# Nanobody mutations at the interface with a CGNR zinc finger protein

The target was a zinc finger CGNR domain-containing protein from the Terrabacteria group, possibly a single domain of it.

Target sequence: MPSPIPHDWTPAPCLDLVNSRWSDHLGSGRSYDRLPEPLFRRAFLKRWGYRVRDPDSAGGIARLAALRTVLRRVMDGYVSGRPLSAAQRRLLEVEANRARAVLRLRRRGGEEELALEHSGEEWDVVSSEIAASAARLIAERGAVKECANPNCSWMFVDESKAGTRRWCNVSVCGSLVNVRRHRSHAGNQSRLRRA

Starting nanobody, numbered sequentially along the chain: QVQLQESGGGLVQAGGSLRLSCAASGSINKGDFMGWYRQAPGKQREFVAISFDEYIGQAGSVKGRFTISRDNAKNTVYLQMNSLEPEDTAVYYCNVERDSEDYWGQGTQVTVSA

Predicted starting complex, target first:
């Protein structure tokens, strides 16, 4: 089913998973879910290097859906600007610790990088790595935002210099809101001229 | 303000089952987190299980053995405990978190004999 919002990957797999379910940015009240789509699952797993034997496993899909629910609730709290509650921290820790991890110091691109290497059952590893990306984003005080279009639930990282990005995608939600304001102002001015 | 009262604790042999209940004095609201924690003598209180909406999760030490659930019509939270081990012996506490504020019950003793 074609998406009415262009699919843009984020800098973190936790946000890409959260964004796999979103509200119709046109305001119909409809919601969309790409997680049941095999093409989305394969693209998501490939993008983040998650290797599983069966991307169509009913158990794996259910695991990703449950994780998405936790991550949405945690990230909703985080973007509100309030400190995470004890329950939100616990939820994130439950998911991040499904697989065991060891700390690694790796050299990448000429720099030393601290990394967690998860091991265990493949869907536990995938769940833990996605949840850990949320924990890292929060710990690093990432500028995660929810789209300013009131009909859209898309989350993104604001990488702008001034921290002023408002839209998941300016050419989608930014354009839509601006066109609606433009038509309202133009309609009012046209009515006033005719009157 | 939520007041919580646990029940269902007791003495059980290893391998047995118990079901704990936690009655809330008021409605459990959408967005509330419901949880179970336990504290063994001389140890810190430890997480057991958590739920909100349709989600349930549990600590690794009880995975596959304990399940949190709820009955919204009765404002009651449950902990089903199966395959109990002596290491599960503790006081079990019900928790509700609303608007980042925690409410706790008085606790119920669970004792698992070898």
């Amino acid at each position: 089913m074609p998406s009415p919002i262009p699919h843009d990957w984020t800098p973190a797999p936790c946000l890409d998973l959260v964004n796999s379910r979103w509200s119709d940015h046109l305001g119909s009240g409809r919601s969309y879910d790409r997680l049941p789509e095999p093409l989305f699952r394969r693209a998501f797993l490939k993008r983040w290097g998650y290797r599983v034997r069966d991307p169509d496993s009913a158990g794996g899909i259910a695991r990703l859906a449950a994780l998405r629910t936790v991550l949405r609730r945690v990230m909703d709290g985080y973007v509100s600007g309030r400190p995470l509650s004890a329950a939100q921290r616990r939820l994130l820790e439950v998911e991040a610790n499904r697989a065991r991890a060891v700390l690694r110091l790796r050299r990448r691109g000429g720099e030393e990088e601290l990394a967690l290497e998860h091991s265990g059952e493949e869907w536990d590893v995938v769940s833990s790595e996605i949840a850990a990306s949320a924990a890292r984003l929060i710990a690093e005080r990432g500028a995660v935002k929810e789209c300013a279009n009131p009909n859209c639930s898309w989350m993104f990282v604001d990488e702008s210099k001034a921290g002023t990005r408002r839209w998941c995608n300016v050419s989608v939600c930014g354009s839509l809101v601006n066109v609606r304001r433009h038509r309202s102002h133009a309609g009012n001015q046209s009515r006033l001229r005719r009157a | 303000q939520v007041q919580l009262q646990e029940s269902g604790g007791g003495l059980v042999q290893a391998g047995g089952s118990l079901r704990l209940s936690c009655a809330a004095s008021g409605s459990i609201n959408k967005g509330d987190f419901m949880g179970w924690y336990r504290q063994a003598p001389g140890k810190q209180r430890e997480f057991v299980a958590i739920s909100f909406d349709e989600y349930i999760g549990q600590a690794g030490s009880v995975k596959g053995r304990f399940t949190i659930s709820r009955d919204n019509a009765k404002n009651t939270v449950y902990l089903q405990m199966n395959s109990l081990e002596p290491e599960d012996t503790a006081v079990y506490y019900c928790n509700v978190e609303r608007d980042s504020e925690d409410y706790w019950g008085q606790g119920t003793q669970v004792t698992v004999s070898a």

All structures and binding outcomes here were computed from models of the complex, and none was measured.

## CDR1 and CDR2 along the target helices

Trial 1 made F33L in CDR1, where binder Phe33 lay against target Arg73, Ala87, Gln88 and Leu91. The mutation was predicted to weaken binding and was not kept. Leu33 retained these partners except Gln88, and binder Glu97 lost its hydrogen bond to the backbone of target Ala87. Leucine may have fitted this site less well than the ring, although the contacts alone did not establish why.

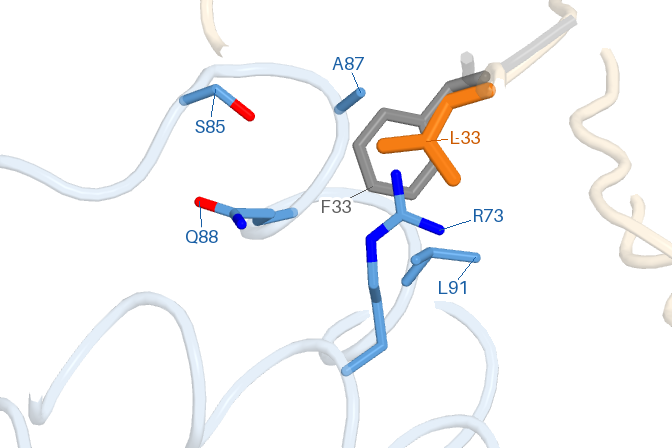
F33L with target Arg73, Ala87, Gln88 and Leu91; in the close-ups, the old side chain is gray, the new one orange and target residues blue. Only one of the repeated predictions is pictured each time, with dashes for its possible hydrogen bonds; some don't hold up in repeat predictions, and the text doesn't count them.

Trial 2 introduced I50V in CDR2, where binder Ile50 rested on target Ala87 and Leu91. This was computed to be highly unfavorable, so isoleucine stayed. The variant could not be placed reliably on the target. Valine is only a methylene group smaller, which suggested that this hydrophobic contact needed the full reach of isoleucine.

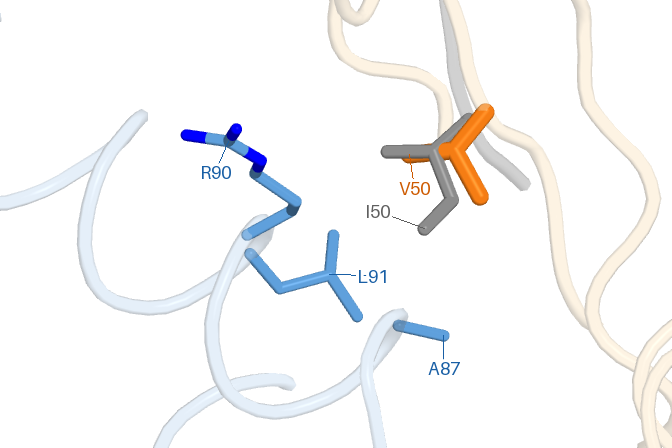
I50V with target Ala87, Arg90 and Leu91.

In trial 3, G57R replaced a CDR2 glycine that had no persistent contact with the target. Binding was predicted to weaken sharply, and the mutation was discarded. No dependable complex emerged, leaving the cause uncertain. Arginine may have been repelled by nearby target Arg98, or the binder's backbone may have needed glycine's flexibility.

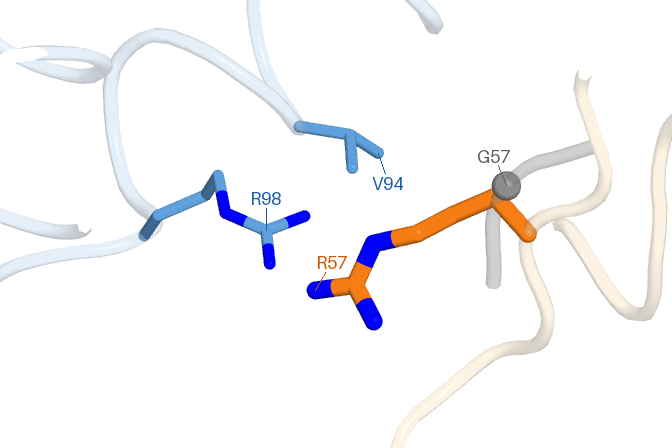
G57R with target Val94 and Arg98.

Trial 4 tested F33Q, again replacing the binder ring that met target Arg73, Ala87, Gln88 and Leu91. The change was computed to be strongly unfavorable and was dropped. The model settled on no clear binding mode. A polar amide was probably a poor partner for the nonpolar side chains of target Ala87 and Leu91.

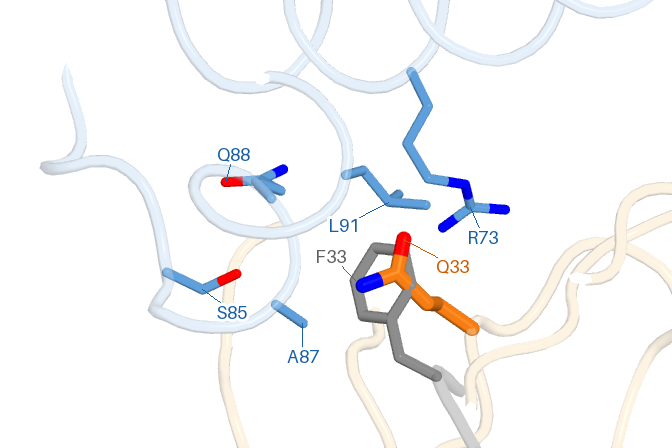
F33Q with target Arg73, Ala87, Gln88 and Leu91.

## CDR3 and binder position 52

Trial 5 made E97R in CDR3. Binder Glu97 had hydrogen-bonded to target Ser85 and the backbone of Ala86 and Ala87, while also touching Ala87. A large loss of binding was predicted, and glutamate was retained. The nanobody adopted a different pose, with its Arg97 near the like charges of target Arg63 and Arg98. Backbone amides at the start of a helix, as at target Ala86 and Ala87, generally suit a negative partner, so reversing the charge probably destabilized the original arrangement.

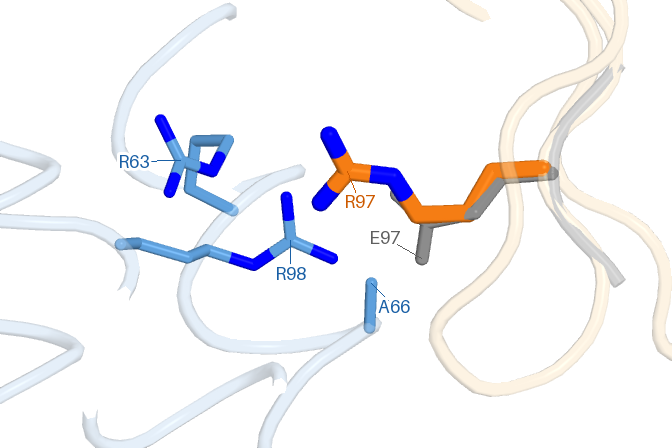
E97R with target Arg63, Ala66 and Arg98, with the old binder laid onto the new pose.

In trial 6, F52Y added a hydroxyl to binder Phe52, a CDR2 residue in contact with target Thr69, Val70, Arg73 and Leu91. The mutation was computed to be roughly neutral and was not adopted. Tyr52 kept those contacts apart from Val70, and the backbone of binder Gly31 lost its hydrogen bond to target Arg73. The hydroxyl found no hydrogen-bonding partner on the target and apparently added nothing.

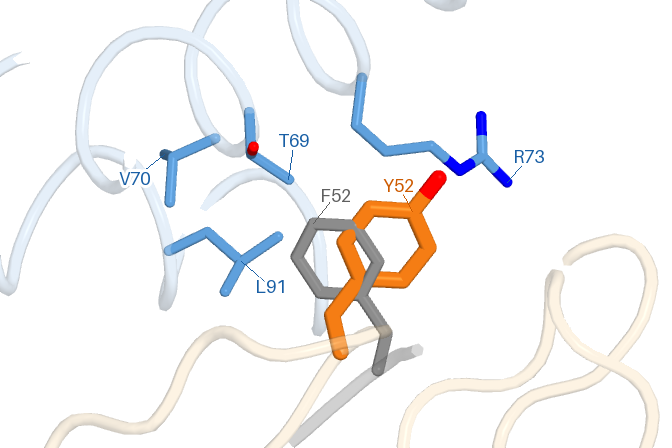
F52Y with target Thr69, Val70, Arg73 and Leu91.

Trial 7 introduced S100Q in CDR3, where binder Ser100 only grazed target Ser85. It was predicted to strengthen binding, and the variant became the working design. Gln100 packed against target Ser85 and formed a hydrogen bond to the backbone of Pro83. Its greater length probably brought a polar group within reach of this target loop.

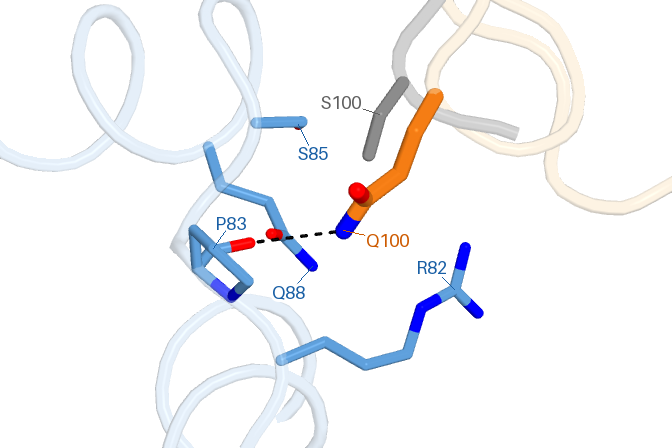
S100Q with target Arg82, Pro83, Ser85 and Gln88.

Trial 8 applied E97H to the working design, replacing the binder glutamate that bonded to target Ser85 and the backbone of Ala86 and Ala87. The computed effect was highly unfavorable, and Glu97 remained. His97 touched target Ser85 and Ala87 without those hydrogen bonds, and binder Gln100 lost its contacts with target Pro83 and Ser85. Taken with the arginine variant, this suggested that the position needed a negative charge.

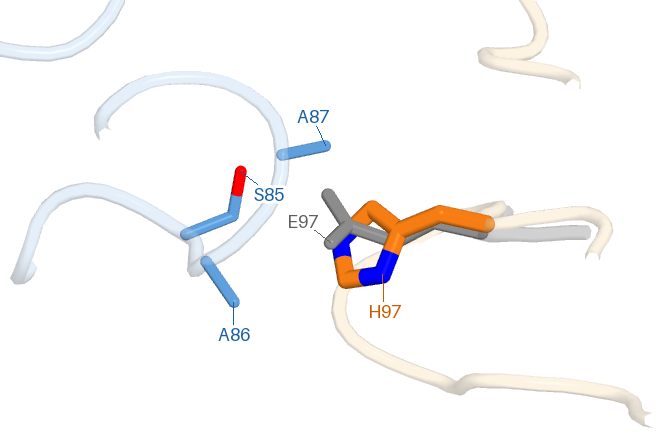
E97H with target Ser85, Ala86 and Ala87.

## Binder position 33 and CDR3

Trial 9 made F33I at the binder phenylalanine bordered by target Arg73, Ala87, Gln88 and Leu91. The mutation was computed to be favorable and joined S100Q in the working design. Ile33 contacted target Arg73, Ala87 and Leu91, and binder Ile50 gained a contact with target Arg90. Binder Glu97 exchanged its hydrogen bonds to target Ser85, Ala86 and Ala87 for a salt bridge with Arg73 and packing against Ser85.

Leucine had touched the same target residues with the opposite outcome, so the direct contacts did not explain the gain. Isoleucine's branch near the backbone may have let its neighbors settle differently, though leucine had been tested before S100Q was present.

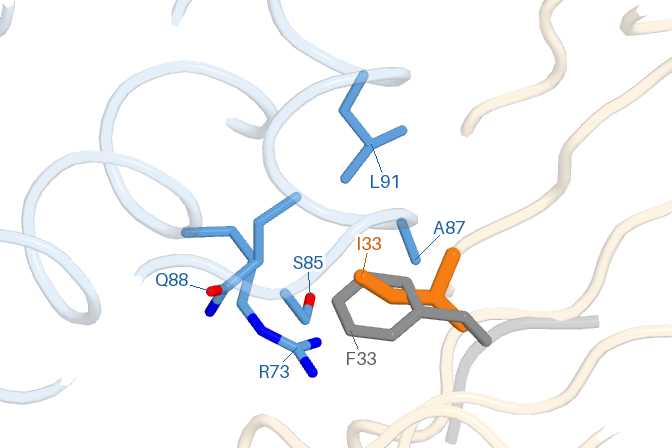
F33I with target Arg73, Ala87, Gln88 and Leu91.

In trial 10, Q100N shortened binder Gln100. In the working design, this residue now packed against target Gly77, Arg82 and Gln88 and hydrogen-bonded to Ser80, Arg82 and the Pro83 backbone. Predicted binding weakened greatly, so glutamine was kept. Asn100 still touched target Arg82 and bonded to the Pro83 backbone, and it gained a hydrogen bond to Gln88. However, it no longer reached Gly77 or Ser80 or bonded to Arg82, and binder Asp102 lost its bond to the target Ala87 backbone. Like serine, asparagine seemed too short to span the site.

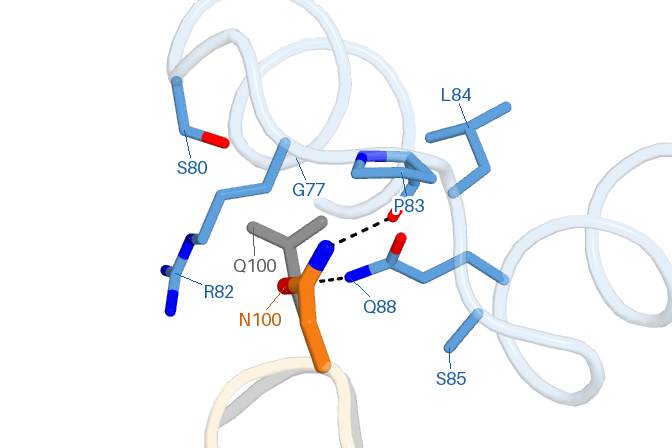
Q100N with target Gly77, Ser80, Arg82, Pro83 and Gln88.

Trial 11 tested I33M, with binder Ile33 seated against target Arg73, Ala87 and Leu91. The substitution was computed to be very unfavorable and was set aside. Met33 kept target Arg73 and Ala87 but traded Leu91 for Gln88. Binder Tyr37 touched target Arg90 in place of binder Ile50, and binder Gln100 lost contact with target Gln88. Hydrophobicity alone appeared insufficient, and the flexible, unbranched chain may have been the wrong shape to pack against Leu91.

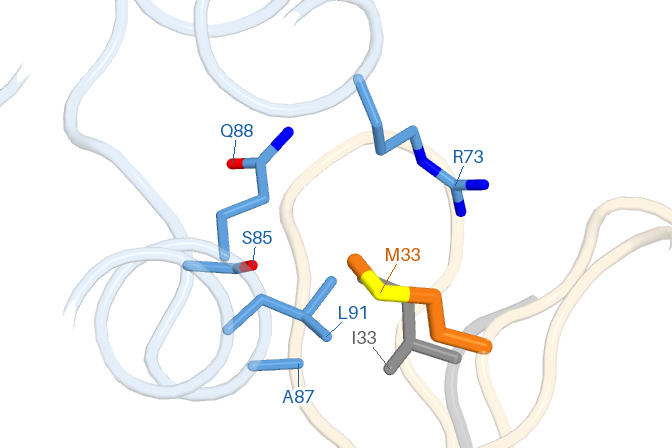
I33M with target Arg73, Ala87, Gln88 and Leu91.

Trial 12 made I33K at the same binder isoleucine, between target Arg73, Ala87 and Leu91. It was predicted to weaken binding severely and was not carried forward. The complex had no well-defined pose. Lysine would have put a positive charge beside target Arg73 and into a largely nonpolar site, both plausible causes.

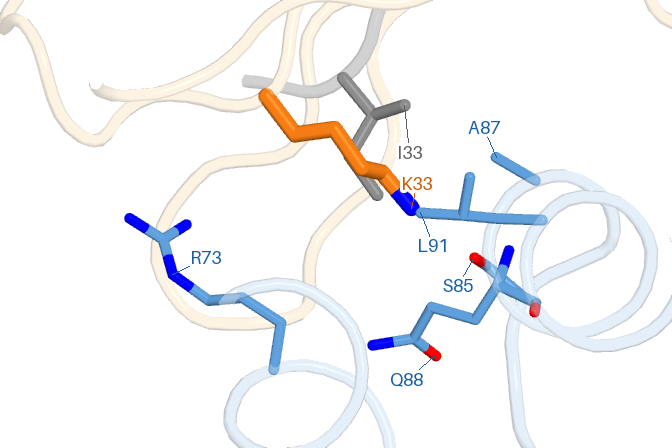
I33K with target Arg73, Ala87, Gln88 and Leu91.

Trial 13 introduced D102F in CDR3. Binder Asp102 had lain against target Ser85 and Ala86 and hydrogen-bonded to the backbone of Ala86 and Ala87. Predicted binding was essentially unchanged, and the working design kept aspartate. Phe102 touched only target Ala86. Binder Glu97 regained hydrogen bonds to target Ser85 and the Ala87 backbone, giving up its Arg73 salt bridge and Ser85 packing. Binder Lys63 formed a salt bridge with target Asp124, while binder Ile33 lost target Leu91. These changes may have balanced out, with Glu97 taking over from Asp102 at the start of the helix.

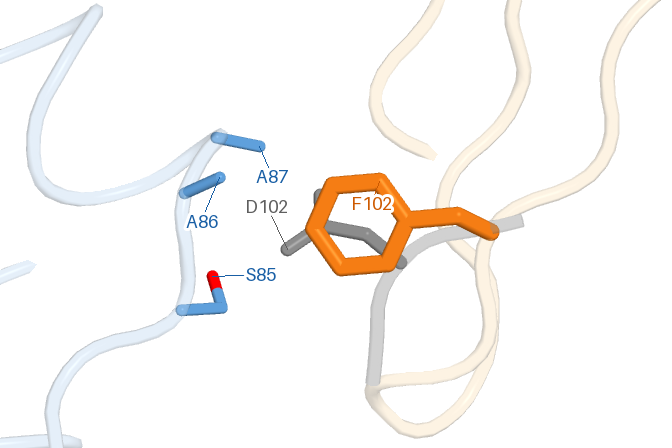
D102F with target Ser85, Ala86 and Ala87.

## CDR2 beside target Thr69

In trial 14, F52L replaced binder Phe52, which by this stage touched only target Thr69 and Arg73. Binding was predicted to strengthen, and the mutation entered the working design. Leu52 preserved both contacts and restored the one with target Leu91. A compact aliphatic side chain probably fitted between the target helices better than the ring did in this background.

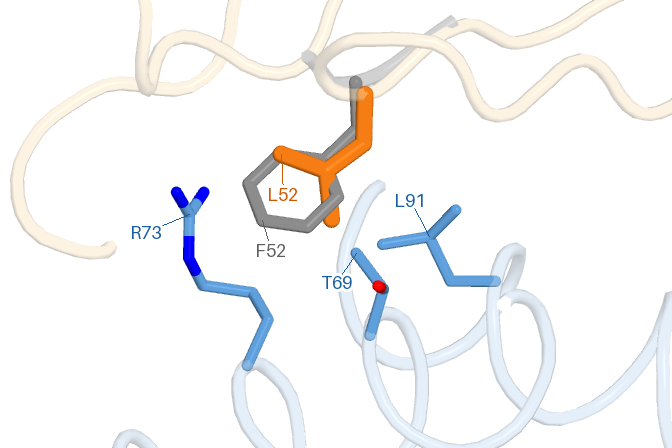
F52L with target Thr69, Arg73 and Leu91.

Trial 15 made L52N, replacing the binder leucine that met target Thr69, Arg73 and Leu91. This was computed to be strongly unfavorable, and leucine was retained. Modeling gave no trustworthy placement of the nanobody. Asparagine resembles leucine in size but is polar, so the site probably required the nonpolar surface that leucine, phenylalanine and tyrosine all offered.

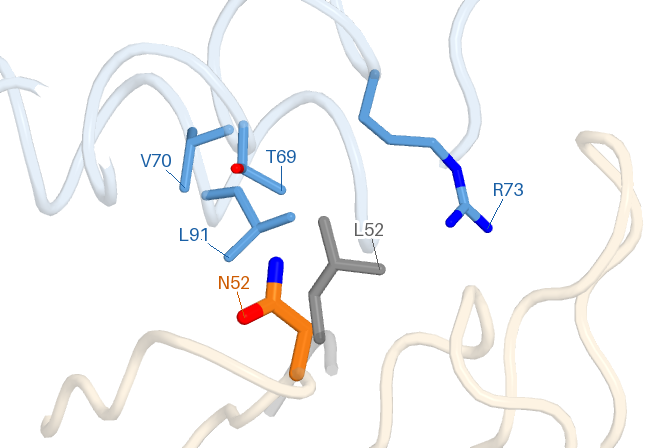
L52N with target Thr69, Val70, Arg73 and Leu91.

## The interface as a whole

The best design combined F33I+F52L+S100Q. It was predicted to bind far more strongly than the starting nanobody, with a confidently modeled interface.

Final sequence: QVQLQESGGGLVQAGGSLRLSCAASGSINKGDIMGWYRQAPGKQREFVAISLDEYIGQAGSVKGRFTISRDNAKNTVYLQMNSLEPEDTAVYYCNVERDQEDYWGQGTQVTVSA

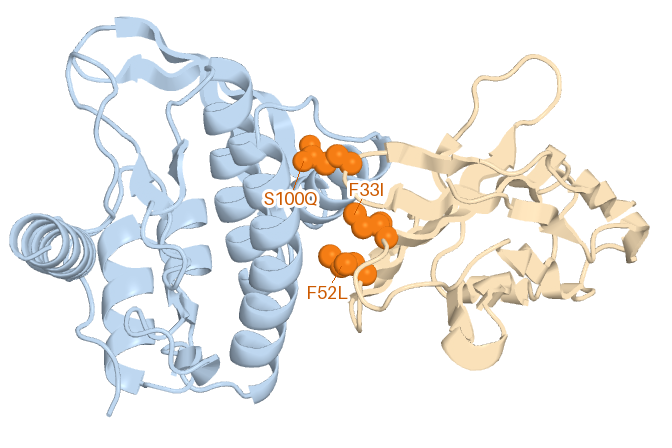
The whole final complex, with the target pale blue, the binder pale orange and side chains that differ from the start shown as orange spheres.

The predictions favored closely fitted hydrophobic side chains around target Leu91, Ala87 and Arg73, with isoleucine at binder positions 33 and 50 and leucine at 52. Binder Phe47 extended this surface to target Arg90 and Val94, and binder Tyr55 covered target Ala66, Val70 and Leu91 while hydrogen-bonding to Glu95, though neither was varied.

In CDR3, the predictions favored glutamate at 97, paired with target Arg73, and a long polar glutamine at 100, reaching target Gly77, Ser80, Arg82 and Pro83. Binder Glu101, also untested, formed a salt bridge with target Arg82, while position 102 tolerated either aspartate or phenylalanine.

The models argued against polar side chains such as glutamine at binder position 33 or asparagine at 52, leucine or methionine at 33, shorter side chains at 50 or 100, and loss of the acid at 97. Against this arginine-rich surface, they also disfavored a positive charge at 33, 57 or 97.